Reshaping a minibinder on a cupin surface

The surface covered here, on a cupin domain-containing protein from Acidobacteriota, is made of strands and their connecting loops. It includes a stretch rich in glycine and serine, a pocket lined by histidines and charged side chains, and a flank with an exposed isoleucine. The binder is a 65-residue minibinder with three helices.

Target sequence: MKRQFVVLSVLTLLCIAAHAQSNSKKADYFSAQDIQKQLADLAPKAQPSGTSGSTLGDYTSHQLKLSVRTASGGAESHAHYDDVFVVTQGQATLLTGGVIDDPKTGDDGETKGISIRNGNSQTISVGDVVNIPAGTPHQLKIVQGTLFSTIVVKVRE

Starting binder: QRALLRILERLIQRLFQRAQEAKDPRTRQILADMLNIAMQRYRAVRRAMGDDDDDEYDFLDFFYI

Here is the predicted structure of the unmutated complex.
Amino acid sequence: MKRQFVVLSVLTLLCIAAHAQSNSKKADYFSAQDIQKQLADLAPKAQPSGTSGSTLGDYTSHQLKLSVRTASGGAESHAHYDDVFVVTQGQATLLTGGVIDDPKTGDDGETKGISIRNGNSQTISVGDVVNIPAGTPHQLKIVQGTLFSTIVVKVRE
Amino acid sequence: QRALLRILERLIQRLFQRAQEAKDPRTRQILADMLNIAMQRYRAVRRAMGDDDDDEYDFLDFFYI
Repeated sequence: MKRQFVVLSVLTLLCIAAHAQSNSKKADYFSAQDIQKQLADLAPKAQPSGTSGSTLGDYTSHQLKLSVRTASGGAESHAHYDDVFVVTQGQATLLTGGVIDDPKTGDDGETKGISIRNGNSQTISVGDVVNIPAGTPHQLKIVQGTLFSTIVVKVRE
Repeated sequence: QRALLRILERLIQRLFQRAQEAKDPRTRQILADMLNIAMQRYRAVRRAMGDDDDDEYDFLDFFYI
């Protein structure tokens, strides 16, 4: 067997095992220490392109994700998801509401754009919790090159 | 194909930043159009790699979280 196939198979099995556990109908447990280690591993991966992340669990009603940023995110709204952010590191300016500029909306109800006009501005920092209802425009803005991280719960509506 | 995904991720971030910074509306529109094309290419490359790829990271899902 080629070395590439063996390496790919091992990585695939590790990813499948993690996702299989996250898709279990049993309670999943993610310790604070494990979350901090995963966030630390994600931080250097955010440097090249401004963001990194992983899915801790994908369940029937919701997804649990880890998100790390070194650059601001896009302006967006989710017609079919609420977003819950729990800030784990750094701070951001969160824009909510208003109007998304340069919007493109897909068949899946996802709207993506460049910026928000006339939104509410709120600084969010470590320990803060935010609920963003489905259909609400939002954008995370951070100081370029600084770290901002969250636990994210995406709730299907 | 993974190398192409990483290139497209960096391109998407750069186009987004330049579009945000653009003061001229025509320049902003051109950059936004190029950004949309780069995002479509990213999705096409991911689809071509299929679900049997072990890369669970979809950059666009996290860029637009």

All structures are computed, and the effect of each sequence change is judged from the modelled interface, with nothing measured. Each mutant is compared with the parent, the best design up to that point. Replacements are always in the binder, and the partners they touch belong to the target.

Q: Binder E9, in helix 1, grazes target S49. F62, in helix 3, lies against target G53, S54 and K65. What do E9N and F62R do?

A: Predicted affinity decreases sharply. N9 remains peripheral, while R62 shifts toward target T51 and S52, hydrogen-bonds to the G53 backbone and leaves S54 and K65. A flexible cation probably covers this strand less well than a flat ring, especially near a lysine.

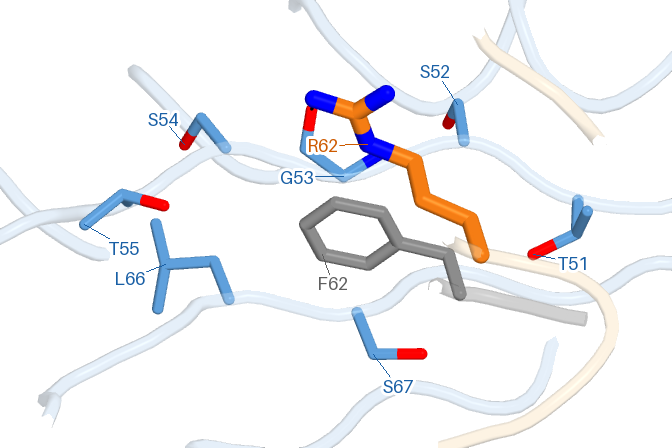
F62R beside target T51 to T55, with the old side chain gray, the new one orange and target residues blue. Dashes in these pictures mark polar contacts in a single prediction; a bond that most other predictions lack is treated as absent in the text.

Q: R28, in helix 2, forms a salt bridge with target D102 and touches I114 and S115. F63, in helix 3, rests on target G73 and G74. How does R28Y with F63Y fare?

A: It scores far below the parent. Y63 keeps G73 and adds T51, but Y28 retains only I114. The lost charge pair is a plausible cause, although the replacements are not tested separately.

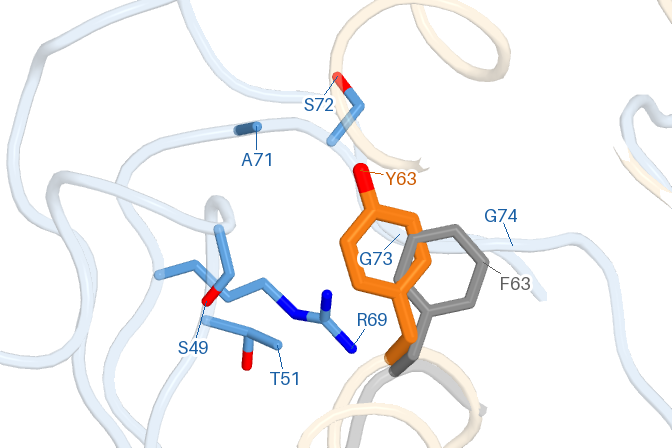
F63Y with target T51, R69, G73 and G74.

Q: In helix 1, E9 skims target S49, while R10 touches P48 and hydrogen-bonds through its backbone to S49. What follows from E9G and R10Q?

A: The pair is predicted to weaken binding greatly. Q10 still touches P48 but loses the S49 bond. That small change hardly explains the drop, though glycine may also loosen the helix.

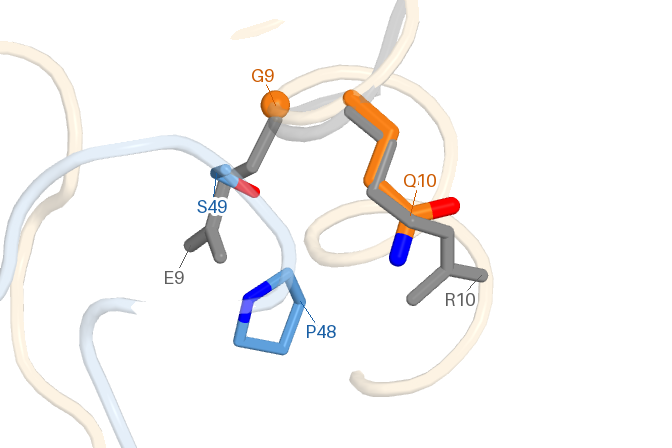
R10Q and E9G beside target P48 and S49.

Q: F62 covers target G53, S54 and K65, and F63 covers G73 and G74. What happens with F62V and F63L?

A: The mutant is predicted to destabilize the complex severely. Both positions keep their backbone bonds to target R69, but V62 leaves S54 and K65, and L63 no longer lies against the glycine pair. Smaller hydrophobic side chains apparently cover too little here.

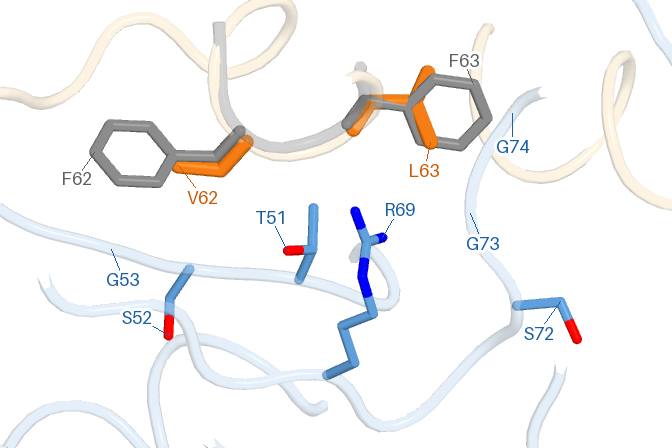
F62V and F63L with target T51 to G53, R69, G73 and G74.

Q: In helix 1, Q13 touches target S49, and F16 sits against G73, G74 and I114. What is the effect of Q13R and F16L?

A: Predicted affinity increases, and this mutant becomes the parent. R13 extends to target A71, and L16 keeps all the ring's partners. Binder Q20 gains a hydrogen bond to the G73 backbone and A32 meets D102 and I114, while F63 leaves the glycine pair. Longer reach at 13 or less bulk at 16 may seat the helices better.

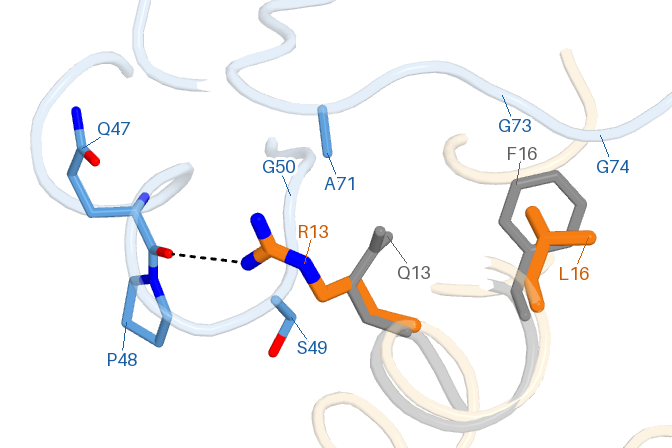
F16L and Q13R with target S49, A71, G73 and G74.

Q: In helix 2, R28 pairs with target D102, and M39 leans on K112. What comes of R28N and M39D?

A: The mutant scores far below the parent, and the model cannot place it reliably. Its contacts are therefore unknown. Asparagine cannot form the salt bridge, and aspartate lacks methionine's long nonpolar chain, so either could be responsible.

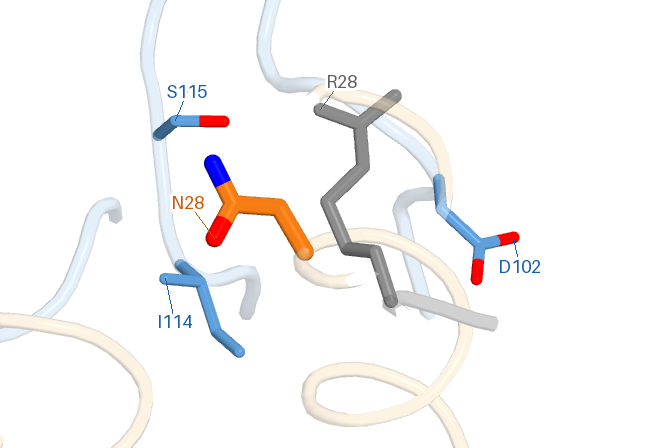
R28N with target D102, I114 and S115.

Q: A32, in helix 2, touches target D102 and I114. Y64, in the tail, contacts target G74, A75, E76 and K112 and hydrogen-bonds to the G113 backbone. What about A32I with Y64L?

A: Predicted affinity falls steeply. I32 finds no new partners, and L64 loses A75 and the G113 bond. Leucine's lack of a hydroxyl may matter, as may extra bulk at 32.

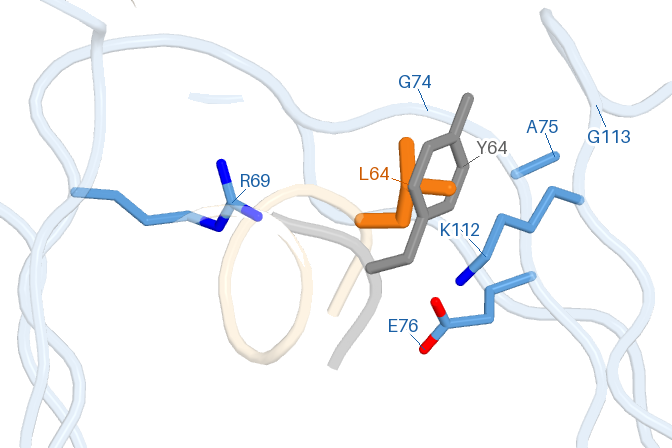
Y64L with target G74 to E76, K112 and G113.

Q: F62 lies on target G53, S54 and K65. The terminal residue, I65, touches target V152 and bonds through its backbone to E76, H78 and K154. How do F62T and I65Q compare?

A: They are predicted to weaken binding considerably. Q65 keeps the backbone bonds and adds hydrogen bonds to target S67, R69 and T150, but leaves V152. T62 loses the ring's strand partners and touches T51 and S52 instead. The new polar bonds apparently do not repay the lost nonpolar contact.

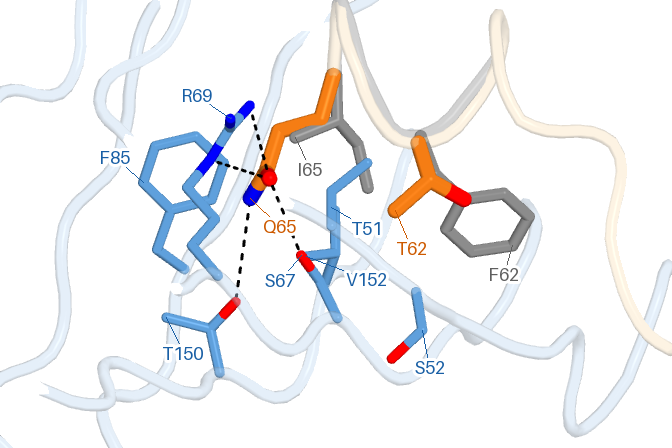
I65Q and F62T with target T51, S52, S67, R69, T150 and V152.

Q: F63 now rests on target T51, and I65 on V152. What do F63W and I65V bring?

A: The mutant scores below the parent. W63 spreads onto target G50, R69 and A71, and V65 touches F85 as well as V152. Binder Y64, however, loses its G113 bond, so the larger ring may displace the tail.

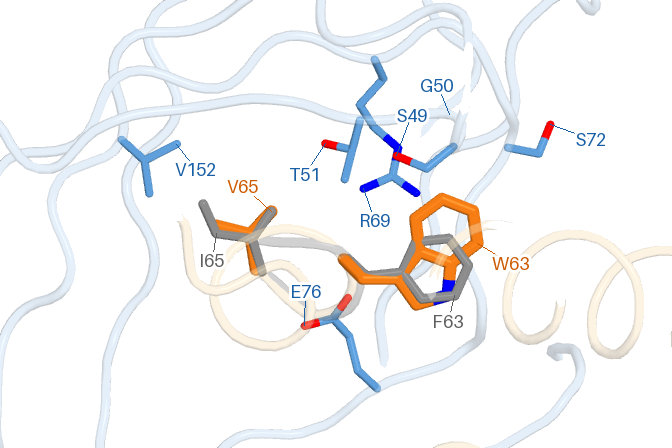
I65V and F63W with target G50, T51, R69 and V152.

Q: L16 contacts target G73, G74 and I114, while F63 touches T51. What results from L16Y and F63L?

A: Predicted affinity decreases. Y16 adds hydrogen bonds to target Q139 and the G73 and I114 backbones, while binder Q20 loses its G73 bond. L63 trades T51 for G73 and G74. The contacts give no clear explanation, though burying a hydroxyl can cost as much as its bonds return.

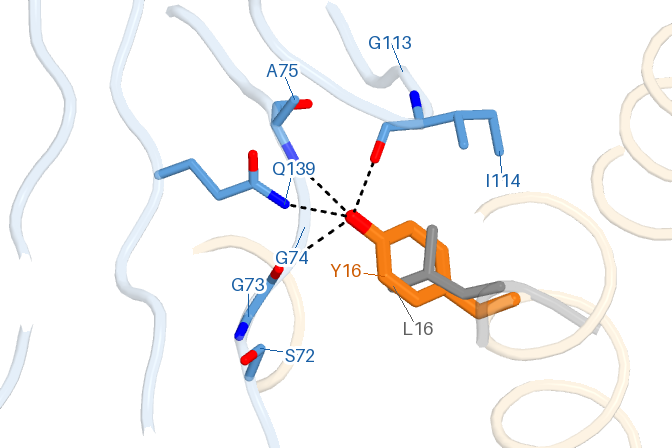
L16Y with target G73, G74, I114 and Q139.

Q: Q29, in helix 2, only brushes target D102. Y57, in the loop before helix 3, touches target S52 and G53 and bonds to the T51 backbone. What do Q29K and Y57E do?

A: They are predicted to strengthen binding, and both pass into the new parent. E57 moves along the strand to target S54 and T55, hydrogen-bonding to the side chain and backbone of T55. Binder F62 picks up S52. A carboxylate suits these hydrogen-bond donors, but K29, though still marginal, may also help by adding positive charge near D102.

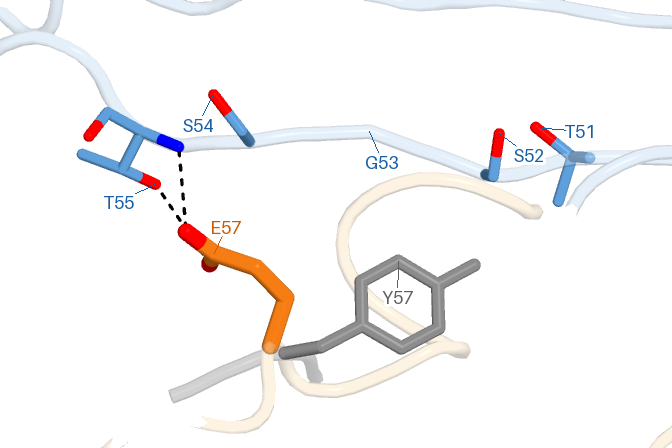
Y57E along target T51 to T55.

Q: F63 touches target T51, and Y64 lies against G74, E76 and K112 while bonding to G113. What is the outcome of F63L and Y64R?

A: The mutant scores far lower, and no dependable binding arrangement emerges. Both rings are gone, and arginine would bring a positive charge near target K112, which may disturb the tail.

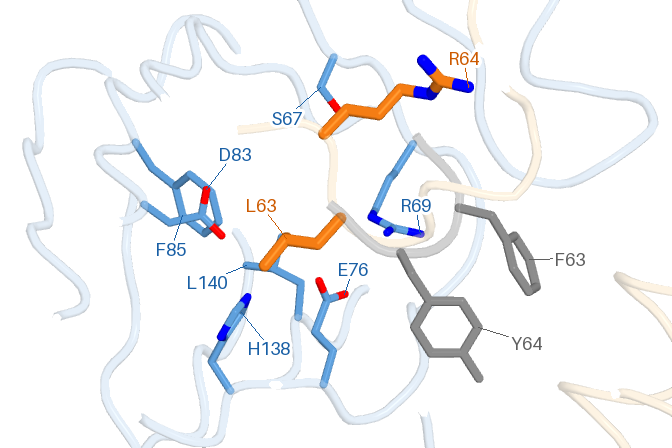
Y64R and F63L laid onto the parent's pose, with target R69, E76, D83, F85 and H138.

Q: R10 meets target P48 and S49, and A32 meets D102 and I114. How does the design respond to R10Y and A32I?

A: The pair is predicted to destabilize the complex. Y10 makes only glancing contact, and I32 again adds no partners. Binder R28 loses its contact with target D101, and N36 with K104, suggesting that a branched side chain at 32 nudges helix 2 away.

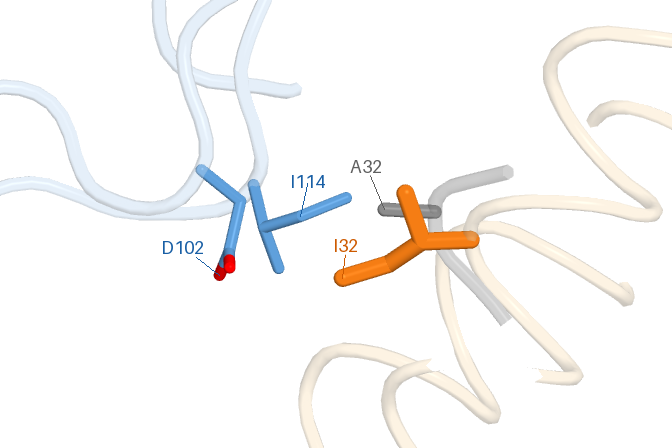
A32I between target D102 and I114.

Q: R28 touches target D101 and I114 and pairs with D102. Y64 contacts target G74, E76, K112 and G113. What follows from R28Y and Y64D?

A: Predicted affinity decreases greatly, and the binder's placement is too uncertain to read contacts. The mutant removes the salt bridge and would set an acid near target E76, so both sites may suffer.

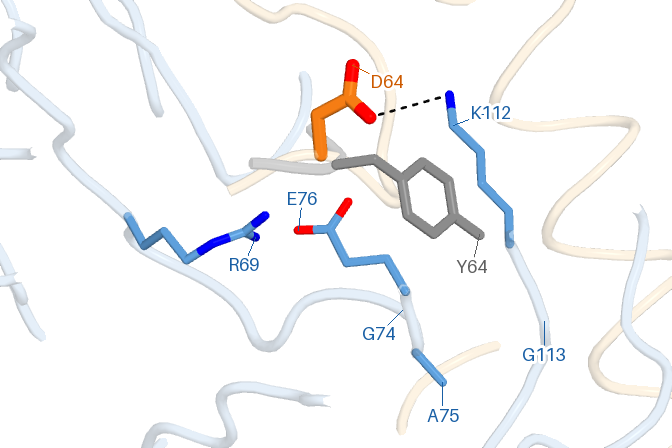
Y64D with target G74, E76, K112 and G113.

Q: R10 contacts target P48 and S49, while Y64 spans G74, E76, K112 and G113. What happens with R10Q and Y64L?

A: The combination is predicted to weaken binding. Q10 loses the S49 bond, L64 keeps only E76 and K112, and binder I65 exchanges its backbone bond to target E76 for one to H138. Leucine again seems to hold the tail less precisely than tyrosine.

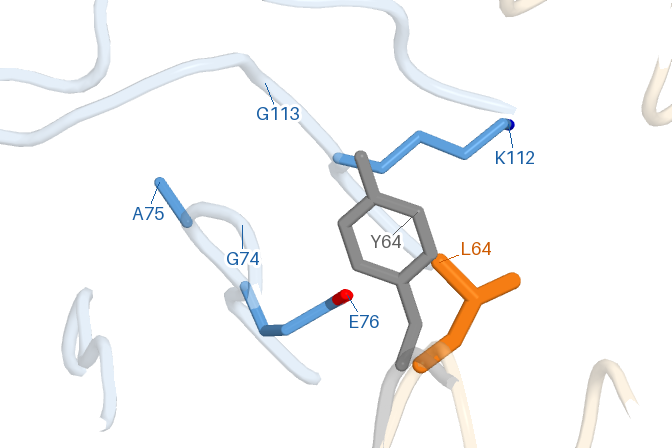
Y64L beside target G74, E76 and K112.

Q: A19, in helix 1, touches target I114, and R28 reaches D101, D102 and I114. What is the effect of A19V and R28H?

A: This mutant scores below the parent. V19 keeps I114, but H28 offers only a hydrogen bond to D102, and binder A32 loses both its partners. Histidine is shorter and mostly neutral, probably a poor substitute for arginine, while valine may crowd I114.

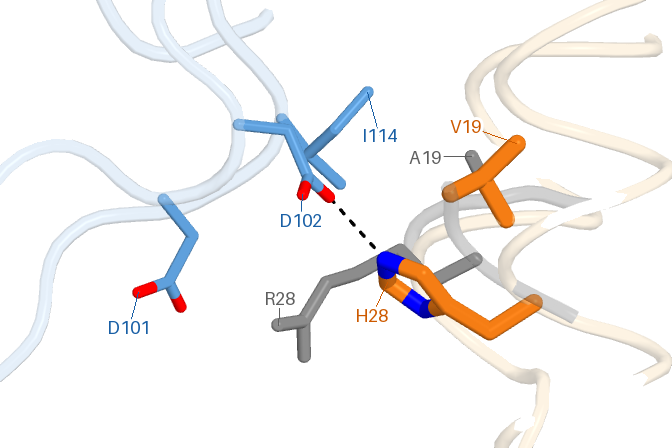
R28H and A19V with target D101, D102 and I114.

Q: L16 covers target G73, G74 and I114, and R28 forms the D102 salt bridge. What comes of L16N and R28D?

A: They are predicted to destabilize the complex substantially. N16 bonds to the target S72 and G73 backbones but gives up leucine's nonpolar contacts. D28 touches only I114. An acid near D101 and D102 probably turns attraction into repulsion.

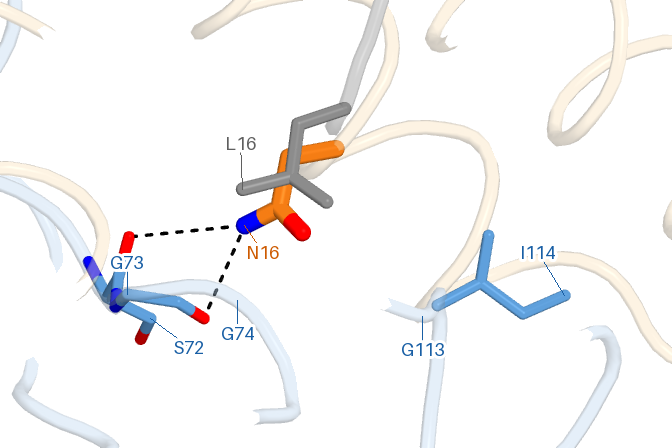
L16N with target S72 to G74 and I114.

Q: F59, in helix 3, rests on target S49 and T51, and Y64 on G74, E76 and K112. How do F59N and Y64K fare?

A: The mutant scores far below the parent, with no trustworthy model of the complex. Swapping both rings for polar side chains probably removes too much buried surface, though their separate costs are unknown.

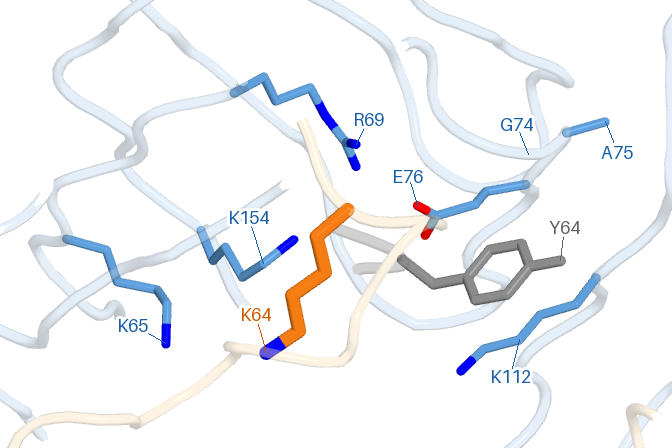
Y64K with target G74, E76, K112 and K154.

Q: R10 meets target P48 and S49, and F62 covers S52, G53, S54 and K65. What do R10Q and F62E do?

A: Predicted affinity decreases. Q10 touches both partners without the hydrogen bond. E62 forms a salt bridge with target K65 but loses S52, S54 and the backbone bond to R69. Even a matching charge seems not to replace the ring's broad contact.

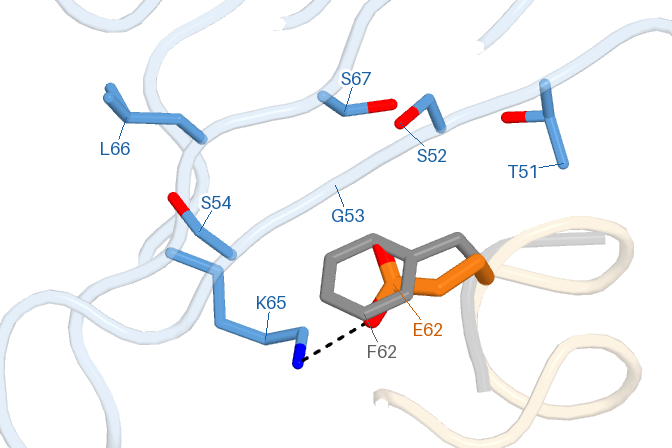
F62E with target S52 to S54 and K65.

The best design overall carries Q13R, F16L, Q29K and Y57E and is predicted to bind more strongly than the start, with a confidently modelled interface.

Final binder: QRALLRILERLIRRLLQRAQEAKDPRTRKILADMLNIAMQRYRAVRRAMGDDDDDEEDFLDFFYI

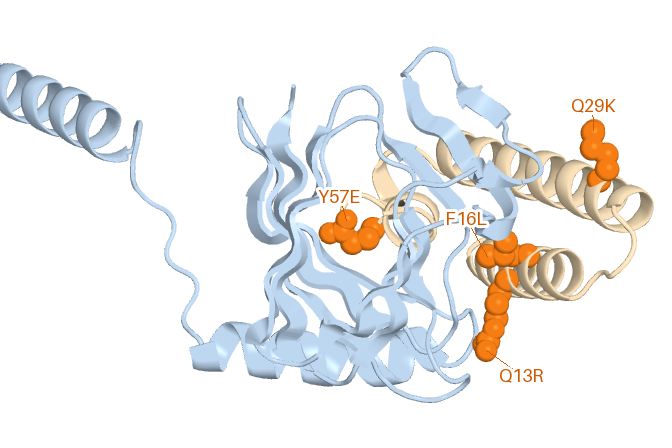
The whole final complex, with the target pale blue, the binder pale orange and side chains that differ from the start as orange spheres.

Because replacements come in pairs, the preference at any single position is an inference. At the binder's C-terminal end, the predictions favor phenylalanine at 62 over target S52 to S54 and K65, and tyrosine at 64 reaching the G113 backbone. They also favor keeping phenylalanines at 59 and 63 against target T51, and isoleucine at 65, with its side chain on V152 and its backbone bonded to E76, H78 and K154.

Elsewhere, they favor arginine at 28 facing target D102, small alanines at 19 and 32 beside I114, and leucine at 16 over G73 and G74. Arginines at 10 and 13 suit the target's P48 and S49 region, and glutamate at 57, accompanied by lysine at 29, suits T55. The changes to avoid, on these predictions, are removing the positive charge at 28, putting a charge at 64, adding bulk beside I114, and trading broad nonpolar contact for extra hydrogen bonds.